The surface this antibody Fv covers on small ribosomal subunit protein eS24, from Methanosarcinales, centres on two helical stretches and the short loop between them, bordered by strands and further loops. All structures and binding effects described here come from computation, and none has been measured in a laboratory.

Target sequence: MDINITEDKNNALLNRREVKFAATFEGATPSRIDVKNRLAAMLNVPLELVILQKFDNSYGMSAAEGYAKIYEDADRMKVVEKEYVLKRNELPEPEVEEEASEEAEAAEDSE

Starting binder: VH: QVQLQESGAELVRPGASVKLSCKASGYTYTFYFMNWVKQRPGQGLEWIGNIVILYAIANYNQKFKDKATLTVDKSSNTAYIQLSSPTSEDSAVYYCTRTYSKEDYWGQGTTLTVSA VL: DIQLTQSPALMSASPGEKVTMTCSASSSVMWMYWYQQKPRSSPKPWIYLASKLYSGVPARFSGSGSGTSYSLTISSMEAEDAATYYCQQISFGSATFGGGTKLELK

Computed backbone of the complex, before any changes:
């Protein structure tokens, strides 16, 4: 999976970085946790402060577009973000082995 | 509180692989990247790379990608840097750091000496 | 990669003098960090996100800048401020340090 950052903005009012990106991949669409992991590693930011807001497949293509928010700290993130967004972005406990695949040794974000 | 405790000073011969450690304490579960930084005597700071302890995903400065290998032990919350085929150029203090926003933690540094 | 150039490499200041040092980036960066390092000690966090002081840093210190140009200022030099100061940026899977500014007491 290759990620290309298309916009990278600092939002001083909300104390967060706002990132738009495009992803290309081979085969099945990557999971949201795989995307978060790759994006966090690419940007050298803490995974727990990354909110993946959107990740939309291009219909019939191995490509997707996404929007993520990266907060300065957890307190600010919890004040600004709506609860359903926070819940959808929760990181699983670290006991995860894998899963349907070995990539990123990722914990599922959705469950 | 997060604390970073590095392994003790090392003296190695050229070519003998060496592995330095950095134990993080303060919580059993972290999503922050542990960074490794090199400082040769009288020189500035160089970033080697980082690794997230939970997922063992590493990123490297291109300059160090054939020199350094970053690993973790999740059960002990410890990060490692292994230096391949050390030379005198690798003699330095090696720091582990965890930096983001208002949170910044540095280990005490590990002095590596590669004898001629 | 983004390169950070600190100027001057070496400077002196008398007690009470205002000190300003700079950090220039080869391309626009966000979240600049500054560190103070004294001989035989590890670097100490000093300024984060370009302008915010870490806990315990004296109020005479300030940071400013955006884009490609950043600075650290000491409003009134104290003897304890003699040290080497490094700027750092973290972007796109990379972290870069400047070469440092050594500040000596005159």

Residues are numbered sequentially along each chain, not by an antibody scheme. Each design is compared with the parent sequence, the best one so far, and a swap carries forward only where stated.

What does light-chain Gly93Met do in CDR-L3? It is predicted to be harmful. The glycine forms a backbone-to-backbone hydrogen bond with target Met42, whereas the methionine design has no reliable docked structure. A side chain here may hinder the loop's close approach.

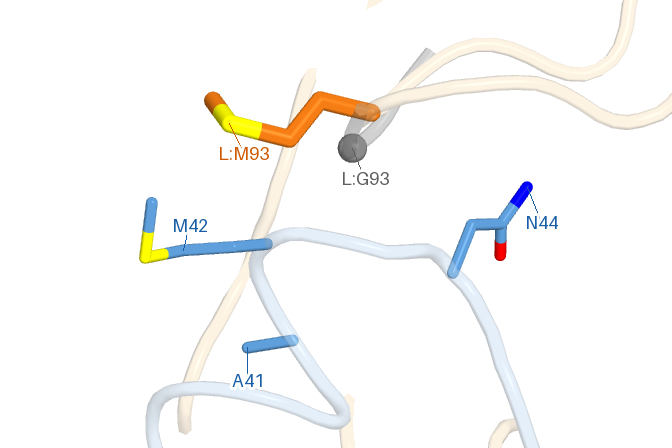
Light-chain Gly93Met near target Ala41, Met42 and Asn44, with the old side chain gray, the new one orange and target residues blue. In every panel, a dashed line is a polar contact in that particular model; a bond that most other predictions lack is treated as absent in the text.

How does light-chain Ser91Gly fare in the same loop? This swap is predicted to be helpful and enters the parent sequence. The serine has no lasting contact, but the glycine's backbone hydrogen-bonds to target Arg17 and to the backbone of target Asn44. The binder shifts, bringing light-chain Trp31 against target Leu49 and Ile70 while heavy-chain Tyr100 leaves target Val45 and Pro46. Glycine's small size and flexibility probably let the main chain reach its partners.

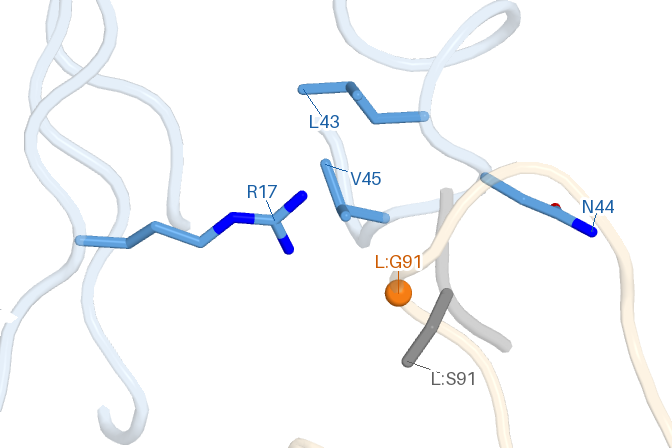
Light-chain Ser91Gly by target Arg17, Leu43, Asn44 and Val45, with the old binder overlaid on the new pose.

What happens with light-chain Gly93Met in this background? It is predicted to be very harmful. The glycine now pairs with the backbone of target Leu43; methionine pairs with target Met42 instead and rests against it. The binder moves, and light-chain Trp31 loses target Val45 and Leu49. The added local contact apparently costs a better overall fit.

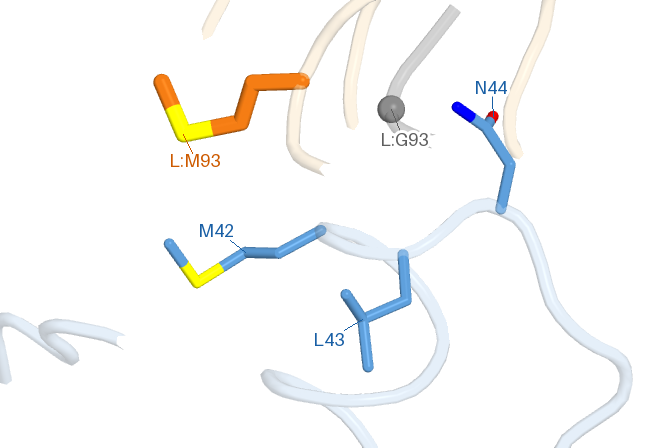
Light-chain Gly93Met beside target Met42, Leu43 and Asn44.

And light-chain Ile90Trp, also in CDR-L3? The change is predicted to be harmful. Isoleucine lies against target Pro46, while tryptophan meets target Asn44, and light-chain Trp31 loses its packing on target Glu72. The large ring may suit this spot less well than a compact aliphatic group.

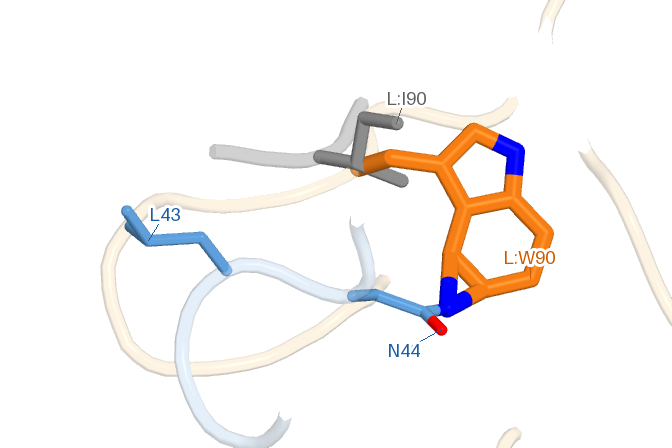
Light-chain Ile90Trp near target Leu43 and Asn44, with the old binder overlaid on the new pose.

What comes of heavy-chain Phe31Tyr + Phe33Arg in CDR-H1? Together they are predicted to be very harmful. In the parent sequence, heavy-chain Phe31 touches target Pro92 and hydrogen-bonds through its backbone to target Asn37, while heavy-chain Phe33 covers target Ala40 and Ala41. No dependable pose emerges for the pair. Arginine seems a poor partner for two alanines, but the swaps cannot be judged separately.

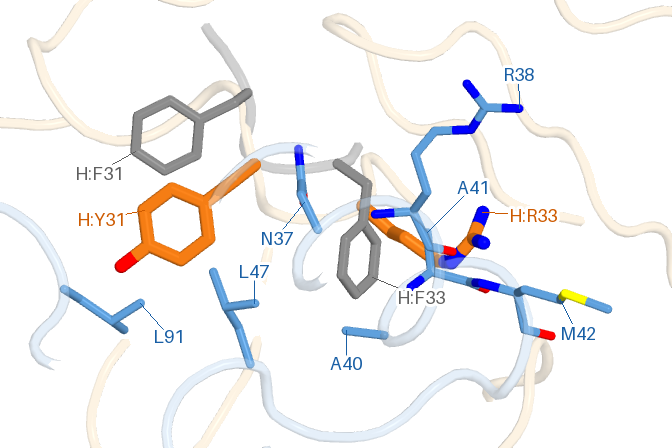
Heavy-chain Phe31Tyr + Phe33Arg overlaid on the earlier pose, near target Asn37, Ala40, Ala41 and Leu47.

How about heavy-chain Asn50Glu + Tyr100Phe, in CDR-H2 and CDR-H3? This design is predicted to be very harmful. The asparagine hydrogen-bonds to the backbone of target Ala41, and the tyrosine leans on target Glu48. With both replaced, the binder's placement is uncertain, and either swap could be responsible.

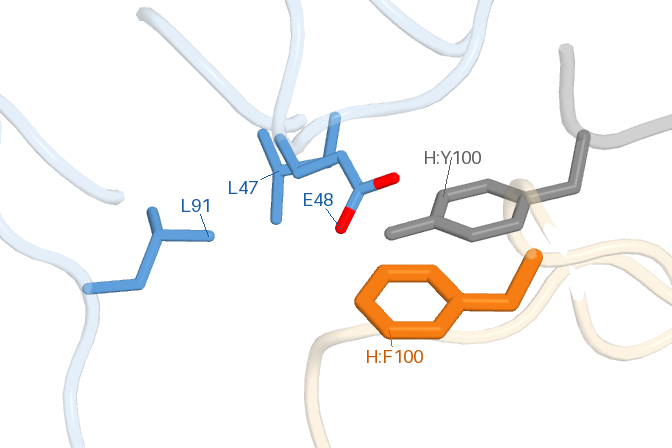
Heavy-chain Tyr100Phe near target Leu47, Glu48 and Leu91.

Where does heavy-chain Phe31Tyr + light-chain Ser94Arg lead? The combination is predicted to be very harmful. The phenylalanine contacts target Asn37 and Pro92, the serine only grazes target Asn44, and the new design cannot be placed with confidence. Both designs containing heavy-chain Phe31Tyr fare badly, but each also introduces an arginine, so the cause stays open.

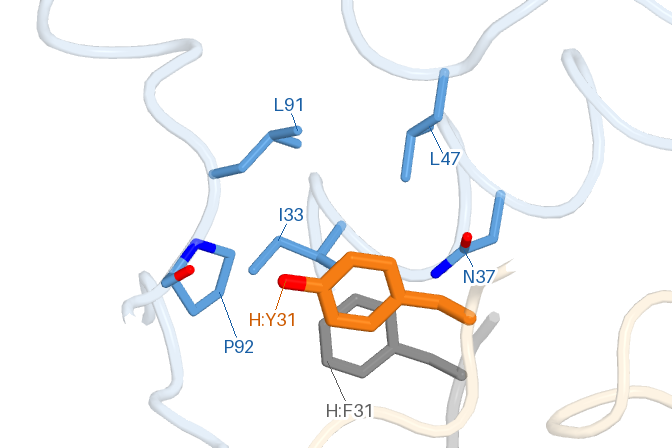
Heavy-chain Phe31Tyr near target Ile33, Asn37, Leu47, Leu91 and Pro92.

What does heavy-chain Asn50Glu do alone? By itself it is predicted to be very harmful, again leaving no trustworthy pose. Asparagine's amide can donate a hydrogen bond to the backbone carbonyl of target Ala41, which the longer, negatively charged glutamate normally cannot. This swap could account for the result of the earlier pair, leaving the effect of heavy-chain Tyr100Phe unknown.

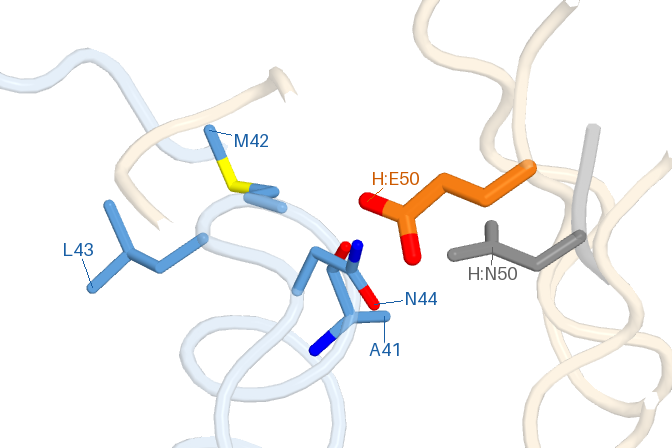
Heavy-chain Asn50Glu beside target Ala41, Met42, Leu43 and Asn44.

And heavy-chain Asn50Gly? It too is predicted to be very harmful. Glycine makes no stable contact in place of the bond to target Ala41. The binder shifts, and heavy-chain Phe33 comes off target Ala40 and Ala41. Since both a charged side chain and none at all do badly, the likely requirement is the amide's hydrogen bond.

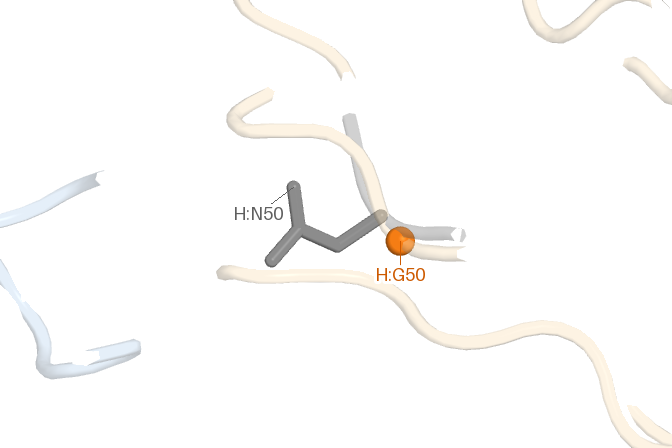
Heavy-chain Asn50Gly, with the old binder overlaid on the new pose and no target residue near enough to draw.

What follows from light-chain Trp31Tyr in CDR-L1? It is predicted to be helpful, and the parent sequence takes it up. Tyrosine keeps tryptophan's contacts with target Val45, Pro46, Leu49 and Glu72, gives up target Ile70, and hydrogen-bonds to the backbone of target Tyr71 rather than Glu72. Heavy-chain Tyr100 also gains a hydrogen bond to target Asn44. The smaller ring plausibly fits this largely hydrophobic patch better while placing its hydroxyl within reach of the main chain.

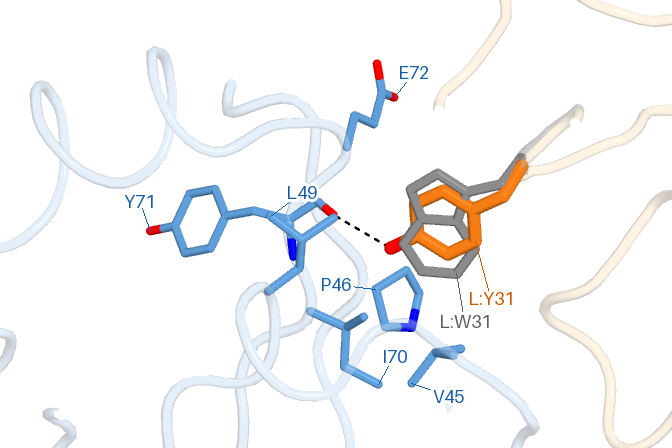
Light-chain Trp31Tyr among target Val45, Pro46, Leu49, Ile70, Tyr71 and Glu72.

How does light-chain Gly93Met behave alongside that tyrosine? Once more it is predicted to be very harmful. The backbone bond moves from target Leu43 to Met42, which the methionine also touches, and in the shifted pose heavy-chain Phe33 loses target Ala40 and Ala41. The consistency across backgrounds suggests that the preferred loop position leaves no room for methionine.

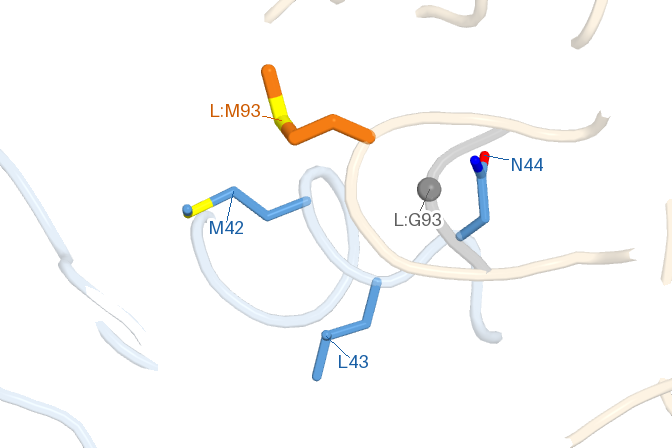
Light-chain Gly93Met next to target Met42, Leu43 and Asn44.

What is the effect of light-chain Leu49Phe + Ile90Lys? The pair is predicted to be harmless, with no real gain, so the parent sequence stands. In CDR-L2, phenylalanine keeps leucine's contact with target Leu49 and adds target Pro46. Lysine retains isoleucine's contact with target Asn44 but loses that same proline. One swap may compensate for the other, though neither is tested alone.

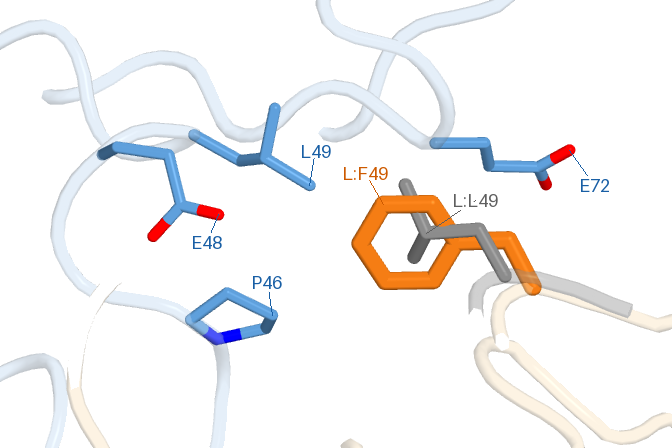
Light-chain Leu49Phe near target Pro46, Glu48, Leu49 and Glu72.

What about the reversion, light-chain Gly91Ser? It is predicted to be very harmful. Glycine supplies backbone hydrogen bonds to target Arg17 and Asn44, and with serine no convincing complex is found. This supports the inference that even a small side chain obstructs the loop here.

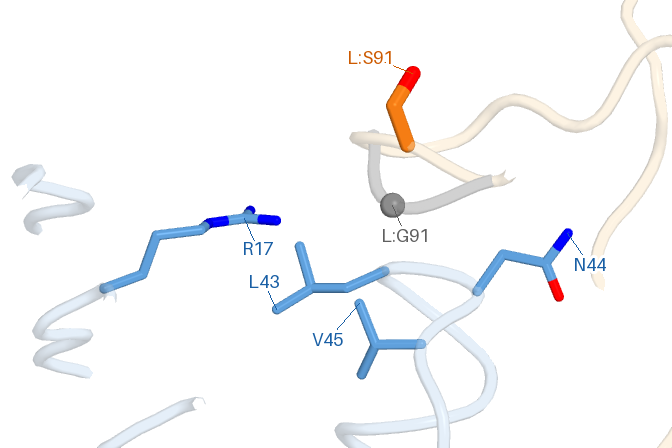
Light-chain Gly91Ser overlaid on the earlier pose, beside target Arg17, Leu43, Asn44 and Val45.

How does light-chain Tyr31Gln compare? This swap is predicted to be very harmful. Glutamine merely brushes target Val45, losing tyrosine's broad packing and its bond to the backbone of target Tyr71. Hydrogen-bonding ability apparently cannot stand in for a flat aromatic face.

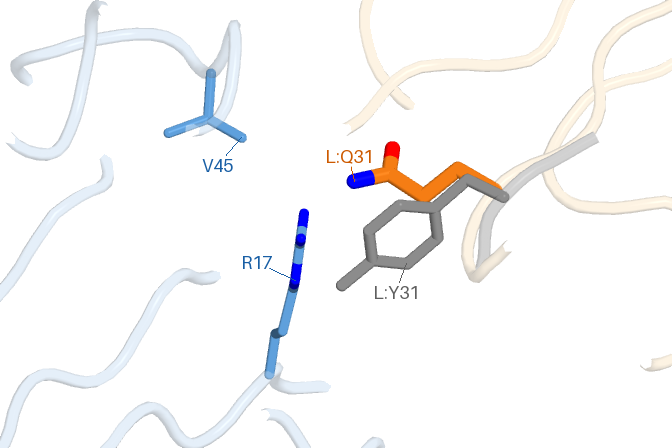
Light-chain Tyr31Gln near target Arg17 and Val45, with the old binder overlaid on the new pose.

What does heavy-chain Phe31Leu change? It is predicted to be harmless, and is not adopted. Leucine touches target Pro92 as phenylalanine does, and its backbone hydrogen-bonds to target Asn37. An aliphatic hydrophobe seems sufficient here.

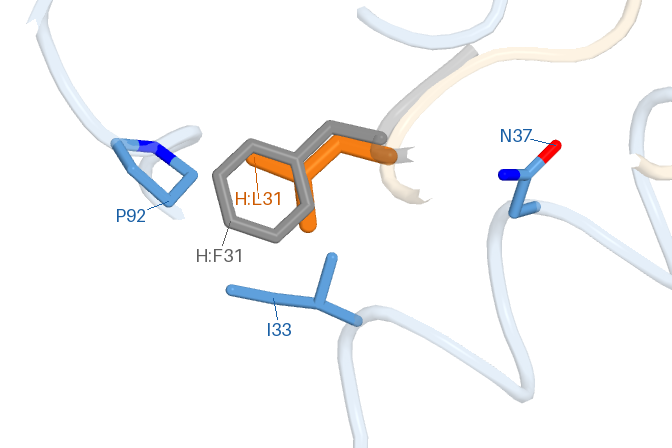
Heavy-chain Phe31Leu near target Ile33, Asn37 and Pro92.

And heavy-chain Leu54Trp + light-chain Tyr31Met? This design is predicted to be harmful. In CDR-H2, leucine's contact with target Asp34 gives way to a glancing one between tryptophan and target Glu93. As the binder shifts, methionine only skims target Arg17 and Leu43, leaving tyrosine's patch. Loss of that ring would fit the glutamine result, but the heavy-chain swap may contribute.

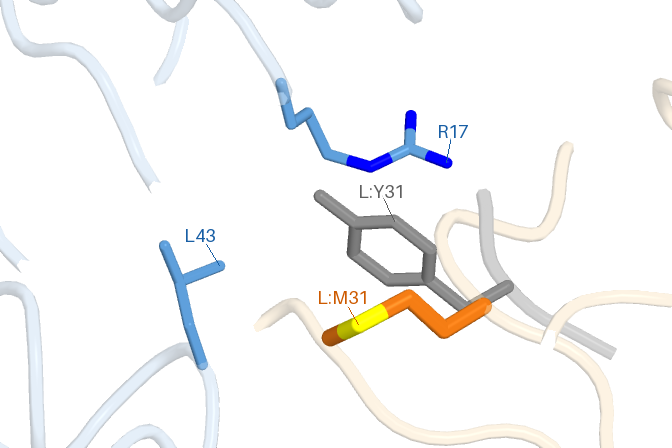
Light-chain Tyr31Met near target Arg17 and Leu43, with the old binder overlaid on the new pose.

How does heavy-chain Tyr55Leu + Lys102Tyr turn out? The pair is predicted to be helpful, and both swaps join the parent sequence. In CDR-H2, leucine gives up tyrosine's contact with target Met1 and hydrogen bond to target Asp34, and packs against target Asp34 and Arg38. In CDR-H3, tyrosine rests on target Ala74, where lysine had only a faint contact with target Glu48. Neighbouring heavy-chain Ser101 gains packing and a backbone hydrogen bond with that glutamate. Better packing may outweigh the lost bonds, but neither swap can be credited alone.

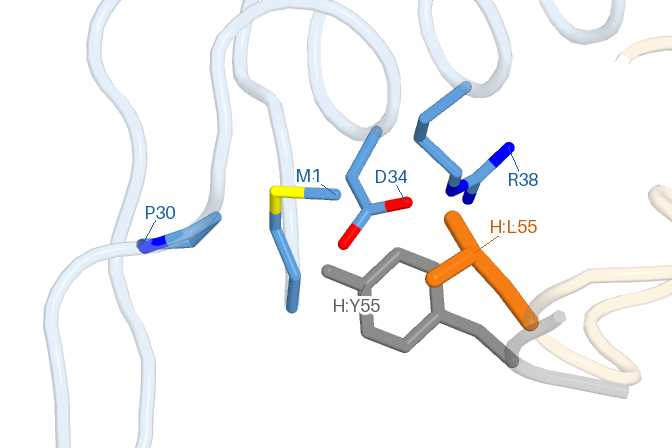
Heavy-chain Tyr55Leu near target Met1, Pro30, Asp34 and Arg38.

What does heavy-chain Tyr32Val do in CDR-H1? It is predicted to be harmless, and the parent sequence stays unchanged. Tyrosine lies against target Leu47 and Leu91, whereas valine hardly reaches target Asn37. New contacts elsewhere, including heavy-chain Tyr100 with target Pro94, may offset the loss.

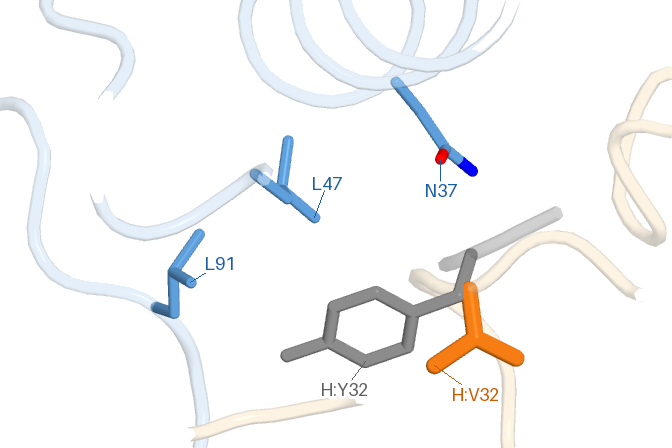
Heavy-chain Tyr32Val near target Asn37, Leu47 and Leu91.

The best design overall carries light-chain Trp31Tyr + Ser91Gly and heavy-chain Tyr55Leu + Lys102Tyr. It is predicted to bind far better than the starting binder, with a confidently modelled interface.

Final binder: VH: QVQLQESGAELVRPGASVKLSCKASGYTYTFYFMNWVKQRPGQGLEWIGNIVILLAIANYNQKFKDKATLTVDKSSNTAYIQLSSPTSEDSAVYYCTRTYSYEDYWGQGTTLTVSA VL: DIQLTQSPALMSASPGEKVTMTCSASSSVMYMYWYQQKPRSSPKPWIYLASKLYSGVPARFSGSGSGTSYSLTISSMEAEDAATYYCQQIGFGSATFGGGTKLELK

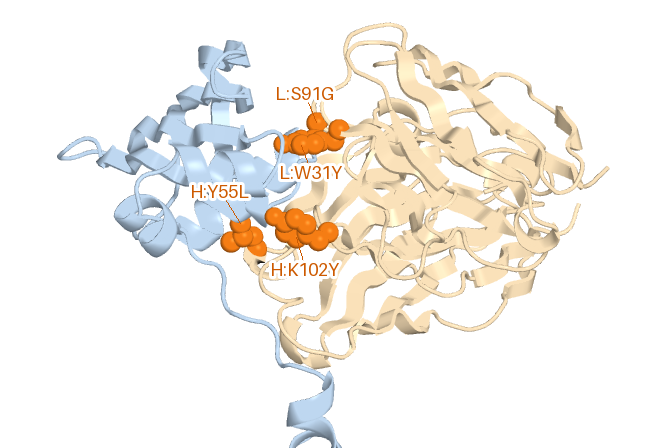
The whole final complex, with the target pale blue, the binder pale orange and side chains that differ from the start as orange spheres.

For this target, the predictions favor glycine at light-chain 91 and 93, where the main chain bonds to target Arg17, Leu43 and Asn44. They favor an aromatic ring at light-chain 31, preferably tyrosine, over target Val45, Pro46 and Leu49, and asparagine at heavy-chain 50 to bond with the backbone of target Ala41. Heavy-chain Leu55 and Tyr102 are favored as a pair, and heavy-chain Phe33 covers the target's alanines, though it is never varied alone. Heavy-chain 31 tolerates leucine and heavy-chain 32 valine. The swaps to avoid, by these predictions, are serine at light-chain 91, methionine at light-chain 93, tryptophan at light-chain 90, loss of the ring at light-chain 31, and glutamate or glycine at heavy-chain 50.